A nanobody against a YdhG-like domain-containing protein

The target was a YdhG-like domain-containing protein from the Terrabacteria group.

Target sequence: METFEEFLETIENPDHREQTKKVLDWVSESYPELGQRIGWNQPMFTHHGTFILAFSTSKKHLAVSPEKAGIDYFADEIRKAGHDHSKMLVRFPWGKPVDYELLGKMIEFNIKDKAECTTFWRK

Starting nanobody, numbered sequentially along the chain: QVQLQESGGGLVQPGGSLRLSCAASGFTIGGHSMSWVRQAPGEGREWVSGILALRDFTDYADSVKGRFTIARDNVKNTLYLLMDSLKSDDTAVYYCAKPKKIFYIDTPEEYDSWGQGTQVTVSS

Computed backbone of the complex, before any changes:
């Protein structure tokens, strides 16, 4: 798997596929400076070679990861918004709105916080 | 073809230590996220610890943080859980598991491979 389009083709439910495409397109259009790659069969956004944000899908949700540090930094906002989350993921159930404001905050936080990062992951 | 086999469990007194091992075959353990999960009698599965693919970034459940250490040996293709200061509440079957996806280290419902488990019993 090498492209975001190949990833989208693996999503069986057409409504889930369309929503995932909209979110990926939104990130691409809002943050054109981000690189795009597939890592571990998942769409990932990078900045100067460092990881910024990744998406994955399940039967129940679209998930996003900004690394654990991004989850930790926004933990109060994630809880106040009522989002389901794990140590490394925020989950958006299918059929409910994606929180684009949170996505933007996580992306911008990682770009700034990782400005001097020279490795794919945080140290 | 992916196989995980745990060993190193046993009976130990409170305050004691154990090292669990998980031999992996059919894949290279360092290229994948890996987790330890435990299940006490009559309880659901509890995530214990995980290690991220390609880095030694590790994380722990609050109940074991500071007492347990996850590690891996890429030469031996083996995952470890070093357990210190054991308590009766740590009594469980311990499973080595592989998440389907790199960031699901603490989400056992999304794992695609499980070992058979090894029993840890901390006497009260």
């Amino acid at each position: 798997m090498e492209t975001f389009e190949e990833f989208l083709e693996t999503i069986e439910n057409p409504d889930h596929r369309e929503q995932t495409k909209k979110v990926l397109d939104w990130v691409s259009e809002s943050y054109p400076e981000l690189g795009q790659r597939i890592g571990w069969n998942q769409p990932m956004f990078t900045h100067h070679g460092t990881f910024i944000l990744a998406f994955s899908t399940s039967k129940k949700h679209l998930a996003v990861s900004p690394e654990k540090a991004g989850i930790d930094y926004f933990a109060d906002e994630i809880r106040k918004a009522g989002h389901d989350h794990s140590k490394m993921l925020v989950r958006f159930p299918w059929g409910k709105p994606v929180d684009y404001e949170l996505l933007g905050k996580m992306i911008e936080f990682n770009i700034k916080d990782k400005a001097e990062c020279t490795t794919f992951w945080r140290k | 073809q992916v196989q995980l086999q745990e060993s190193g469990g046993g009976l130990v007194q409170p305050g004691g230590s154990l090292r669990l091992s998980c031999a992996a075959s059919g894949f290279t353990i360092g290229g994948h996220s890996m987790s330890w999960v435990r299940q006490a009698p009559g309880e659901g599965r509890e995530w214990v610890s995980g290690i991220l693919a390609l880095r030694d970034f590790t994380d722990y459940a609050d109940s074991v943080k500071g007492r347990f250490t996850i590690a891996r040996d890429n030469v031996k293709n083996t995952l470890y859980l070093l357990m210190d200061s054991l308590k009766s509440d740590d009594t469980a079957v311990y499973y080595c598991a592989k998440p389907k996806k790199i960031f699901y280290i603490d989400t056992p419902e999304e794992y695609d491979s499980w070992g058979q488990g090894t029993q840890v019993t901390v006497s009260s």

Nothing here was measured; all structures and outcomes are computed predictions.

The first variant carried L54D in the binder's CDR2, where leucine had rested against target W40. The predicted change in binding was a large increase, and this became the current lead. Aspartate still lay against W40, while binder K101 gained contact with target Q42 and binder G31 lost its backbone hydrogen bond to W40. A polar side chain may have suited the spot better, but the contacts did not explain so large a gain.

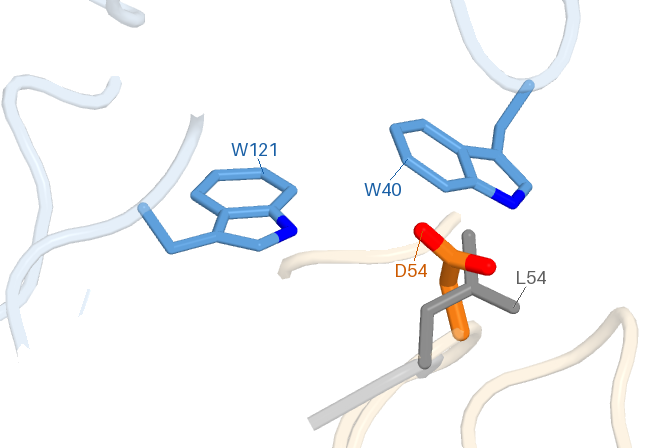
L54D beside target W40 and W121, with the old side chain gray, the new one orange and target residues blue. Dashes in these pictures mark polar contacts in a single prediction; some don't hold up in repeat predictions, and the text doesn't count them.

The next variant combined D54K, beside target W40, with K101T in CDR3, where lysine had touched target Q42. Predicted binding was far down, and the current lead stood. No reliable bound arrangement emerged. Reversing the charge at 54 or shortening the side chain at 101 could each have been responsible.

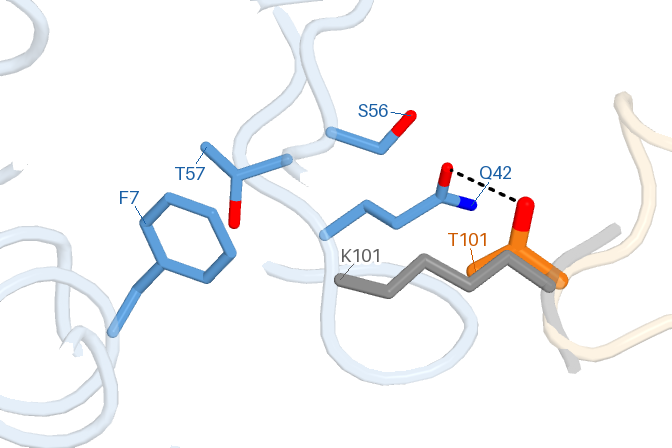
K101T with target Q42, S56 and T57.

I102H replaced a CDR3 isoleucine that lay against target W40 and W121. The mutation was predicted to disfavor binding strongly and was dropped. The binder could no longer be placed with confidence, suggesting that the two tryptophans suited an aliphatic partner better than a polar ring.

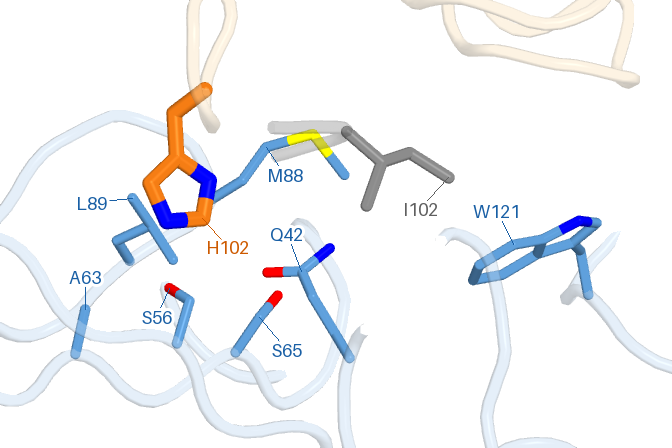
I102H overlaid on the earlier pose, with target Q42, M88, L89 and W121.

I102S changed the same isoleucine, together with F103M, whose phenylalanine had nestled among target M44, F51, A54, S65, M88, L89 and W121. The computed change in binding was a large decrease, and neither mutation was kept. The geometry of the complex was uncertain. Serine offers little nonpolar surface and methionine lacks a rigid ring, so either may have fitted this largely hydrophobic region poorly.

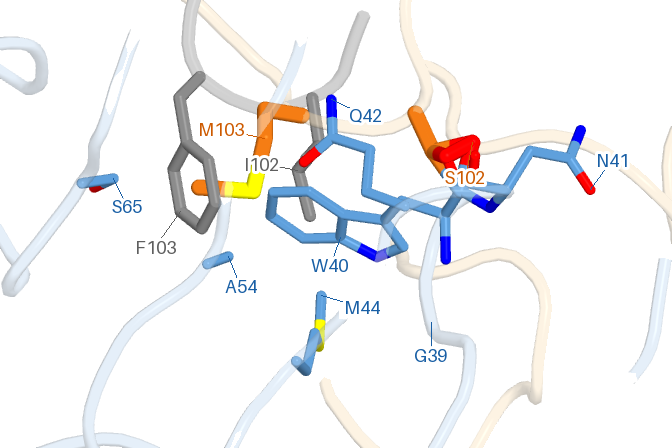
I102S and F103M with target W40, Q42, M44, A54 and S65.

R55Y, D59F and Y104W came together. Binder R55 had touched target W121 and hydrogen-bonded to the backbone of R122. Binder D59 had lain against target K68 and formed a salt bridge with K87, while binder Y104 had hydrogen-bonded to target S56 and H61 and leaned on L89. Predicted binding fell steeply, leaving the current lead in place. No dependable pose remained, perhaps because of the added aromatic bulk or the lost charges.

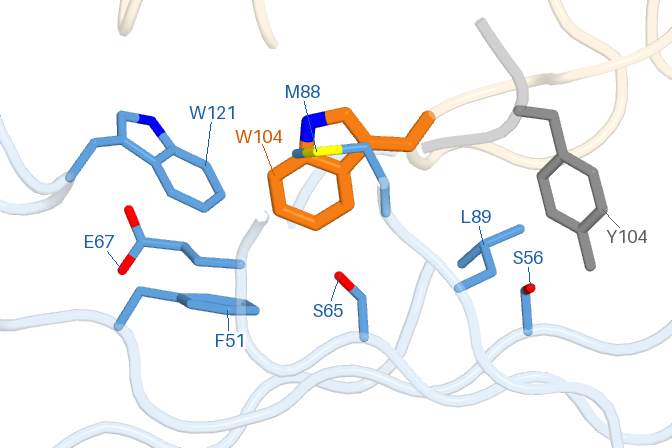
Y104W with target S56, S65, M88 and L89.

Y104V removed that tyrosine, alongside T107H, where threonine had only grazed target S86 and R91. The pair was predicted to disfavor binding and was set aside. Valine scarcely reached target L89 and R91, while histidine hydrogen-bonded to R91 and binder E110 gained a salt bridge with it. Losses elsewhere may have outweighed these gains: binder K101, F103 and D106 gave up contacts with target Q42, A54 and S86, respectively.

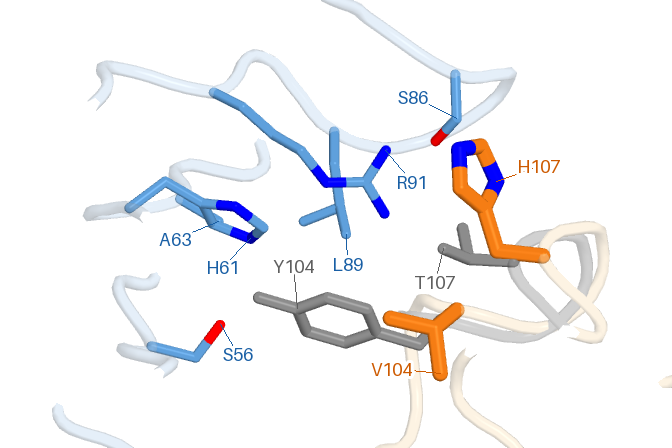
Y104V and T107H with target S56, H61, S86, L89 and R91.

The following variant carried R55S, I102V and T107E. On the target, the arginine had contacted W121 and R122, the isoleucine both tryptophans, and the threonine, marginally, S86 and R91. The modelled change in binding was an increase, and all three entered the current lead. Serine stayed against W121, valine kept W40 but lost W121, and glutamate formed a hydrogen bond with S86 and a salt bridge with R91. Binder G31 and A53 gained backbone hydrogen bonds to target W40 and W121, respectively, and binder D59 gained a salt bridge with target K68. These polar links may have outweighed the contacts lost, though no single mutation could be credited.

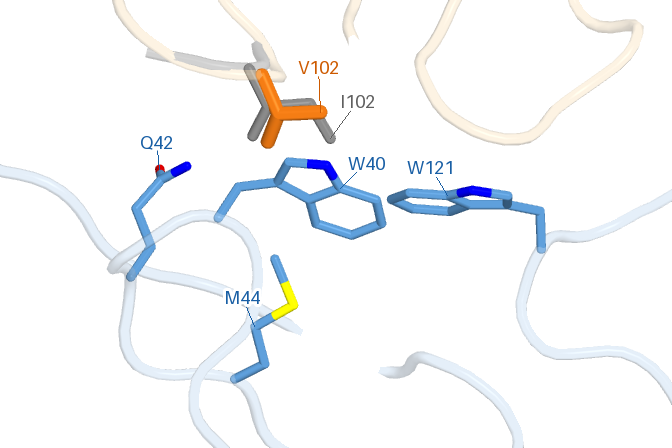
I102V with target W40, Q42, M44 and W121.

Y104V was then made alone, removing a tyrosine that hydrogen-bonded to target S56 and touched L89. Predicted binding was about flat, and tyrosine was retained. Valine merely brushed L89, and binder F57 and D59 lost packing against target M88 and K87, respectively. The ring and its hydroxyl apparently contributed little in this background.

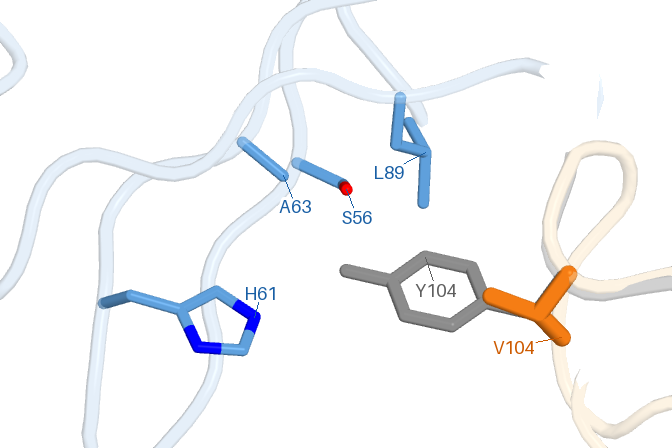
Y104V with target S56, H61, A63 and L89.

A53S altered an alanine that touched target W40 and made a backbone hydrogen bond to W121, while F103I replaced the ring in the hydrophobic pocket. Together they were predicted to disfavor binding heavily, and both were discarded. No trustworthy complex resulted. A shorter, branched side chain may have filled the pocket badly, although the serine could also have contributed.

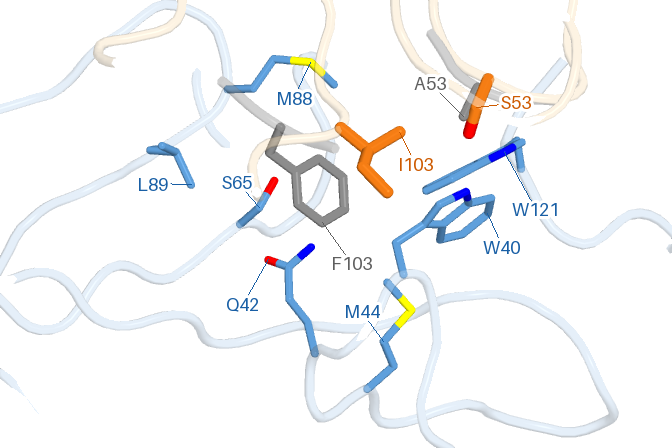
A53S and F103I overlaid on the earlier pose, with target W40, M44, M88 and W121.

V102I restored isoleucine where valine had touched only target W40, and E107L replaced the glutamate bonded to target S86 and R91. The expected change in binding was an increase, making this the current lead. Isoleucine again reached target W121, and leucine lay against S86 and R91. Added nonpolar contact plausibly repaid the lost salt bridge, since charged groups pay a price for shedding water, but the two mutations were not separated.

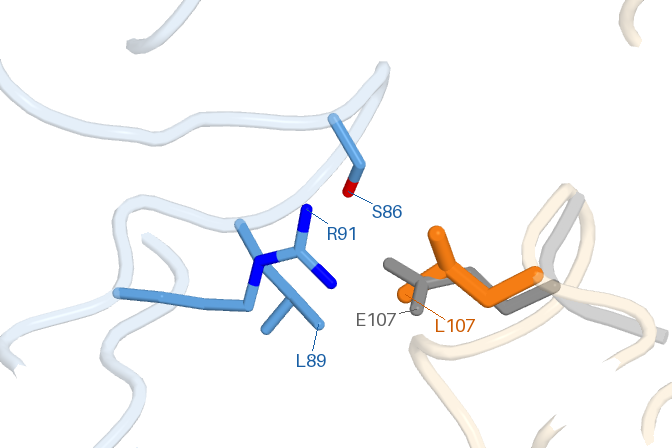
E107L with target S86, L89 and R91.

I105F enlarged a CDR3 residue that rested on target M88. Predicted binding was down, so isoleucine stayed. Phenylalanine touched the same methionine, and the contacts did not explain the loss.

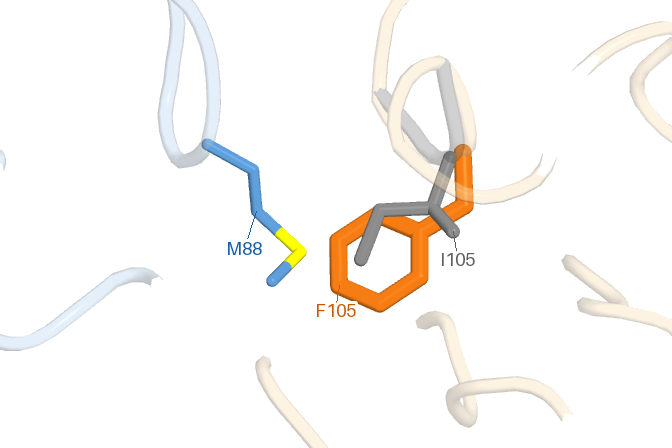
I105F beside target M88.

F57Y added a hydroxyl to a CDR2 ring lying against target K68 and M88, and Y104N shortened the tyrosine that contacted target S56, H61 and L89. The pair had a roughly neutral influence on predicted binding and was not adopted. Binder Y57 kept the ring's contacts, whereas N104 lost the hydrogen bonds and only skimmed L89, again suggesting that those bonds were dispensable.

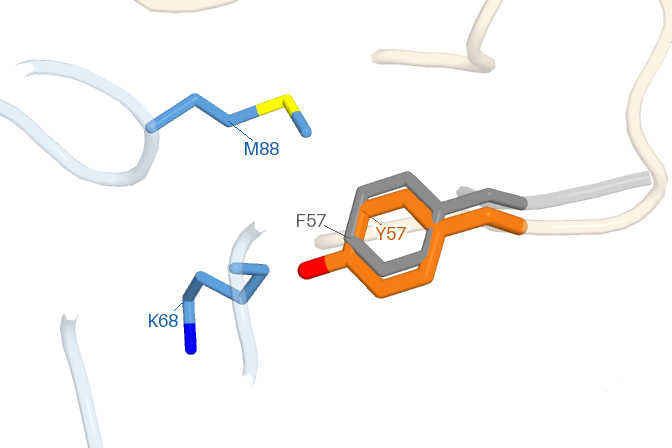
F57Y with target K68 and M88.

F57S, I105Y and L107E changed three nonpolar residues. On the target, the phenylalanine had touched K68 and M88, the isoleucine M88, and the leucine S86 and R91. The predicted change in binding was a large decrease, and the current lead held. Serine and glutamate made no lasting contact, while tyrosine hydrogen-bonded to target S56 and touched L89. Binder Y104 lost its own bond to S56, and binder D59 its salt bridge with target K87. Since glutamate at 107 had engaged the target earlier, the combination probably shifted the interface.

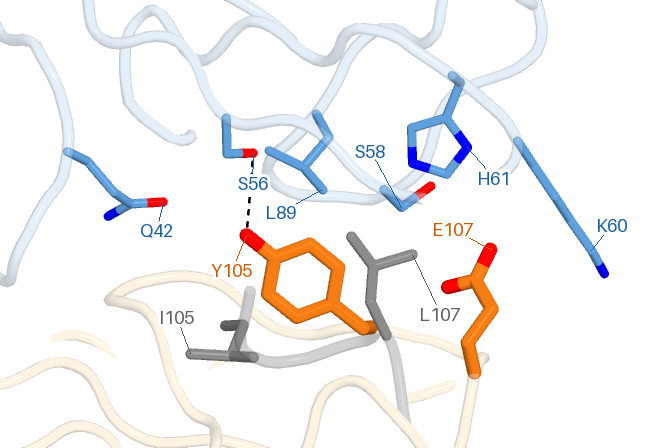
I105Y and L107E, with the earlier binder overlaid on the new pose, near target S56, H61 and L89.

Y104V was next made in the lead bearing I102 and L107, where tyrosine contacted target S56, H61 and L89. Computed binding stayed about level, and the mutation was not carried forward. Valine made only glancing contact with L89, consistent with a minor role for the tyrosine.

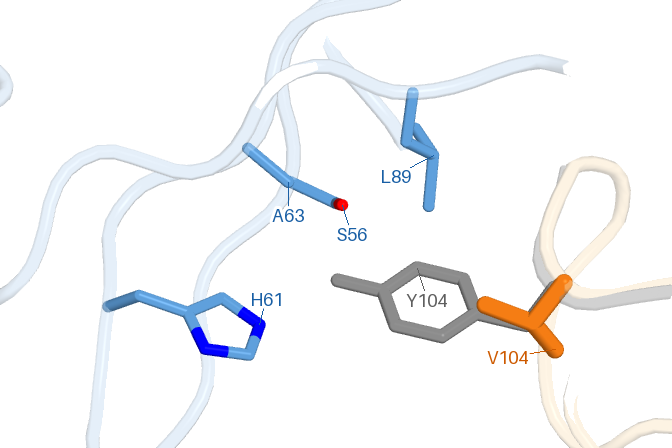
Y104V beside target S56, H61, A63 and L89.

F103V and Y104T replaced neighboring rings, one in the hydrophobic pocket and the other bonded to target S56 and H61. They were predicted to disfavor binding sharply and were not kept. The binder found no well-defined position. Because small residues had been tolerated at 104, an underfilled pocket at 103 was the likelier cause, though it was not isolated.

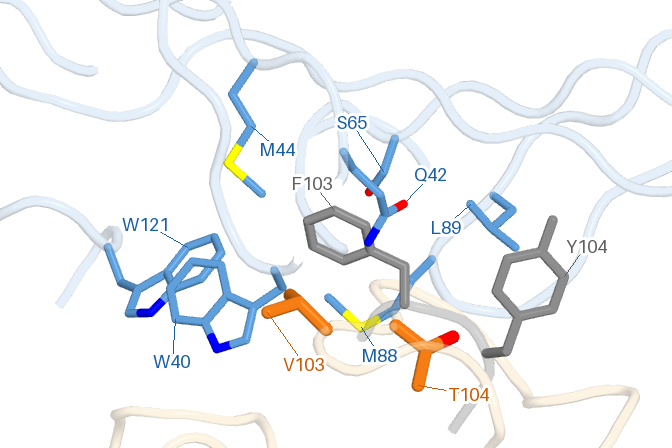
F103V and Y104T overlaid on the earlier pose, with target M44, S65, M88, L89 and W121.

Y104R changed the same tyrosine, together with D106N and E109D. Binder D106 had lain against target K87 and hydrogen-bonded to its backbone, while binder E109 had hardly reached target R91. Predicted binding was far lower, and the current lead was unchanged. The bound structure was too uncertain to interpret. The shift toward positive charge may have been unwelcome near K87 and R91.

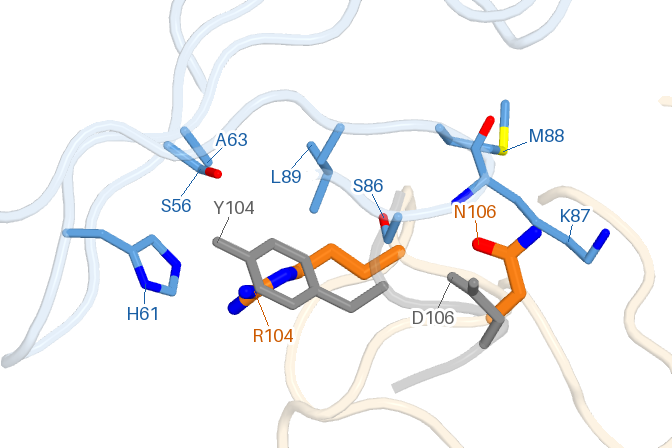
Y104R and D106N overlaid on the earlier pose, with target S56, H61, S86 and K87.

The best design overall was the lead produced by V102I and E107L. It differed from the start by L54D, R55S and T107L and was predicted to bind far better, with a confidently modelled interface.

Final sequence: QVQLQESGGGLVQPGGSLRLSCAASGFTIGGHSMSWVRQAPGEGREWVSGILADSDFTDYADSVKGRFTIARDNVKNTLYLLMDSLKSDDTAVYYCAKPKKIFYIDLPEEYDSWGQGTQVTVSS

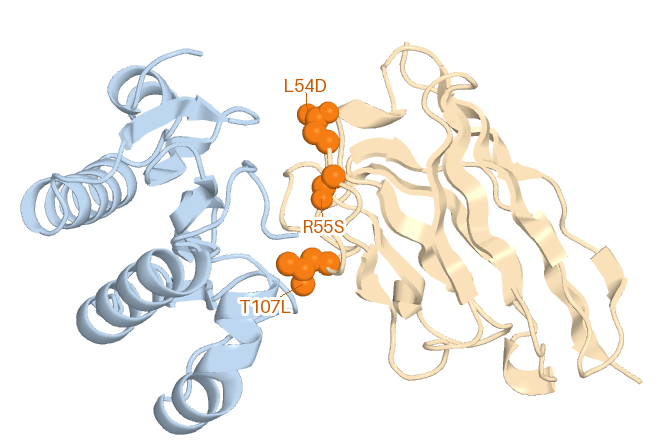
The final complex, with the target pale blue, the binder pale orange and the side chains changed from the start as orange spheres.

For this target, the predictions favored a hydrophobic CDR3 core: binder F103 in the pocket lined by target M44, F51, M88, L89 and W121, an aliphatic residue such as isoleucine at 102 spanning target W40 and W121, and isoleucine rather than phenylalanine at 105 against target M88. They strongly preferred aspartate to leucine at 54. The best combination also had serine at 55, an aromatic ring at 57, leucine at 107, and acidic D59 and D106 facing the target's lysines. Position 104 tolerated valine or asparagine. The predictions argued against histidine at 102 and, on the evidence of combined mutations only, against serine at 102, removing the rings at 57 or 103, larger or positive residues at 104, and giving up the negative charges at 54, 59 or 106.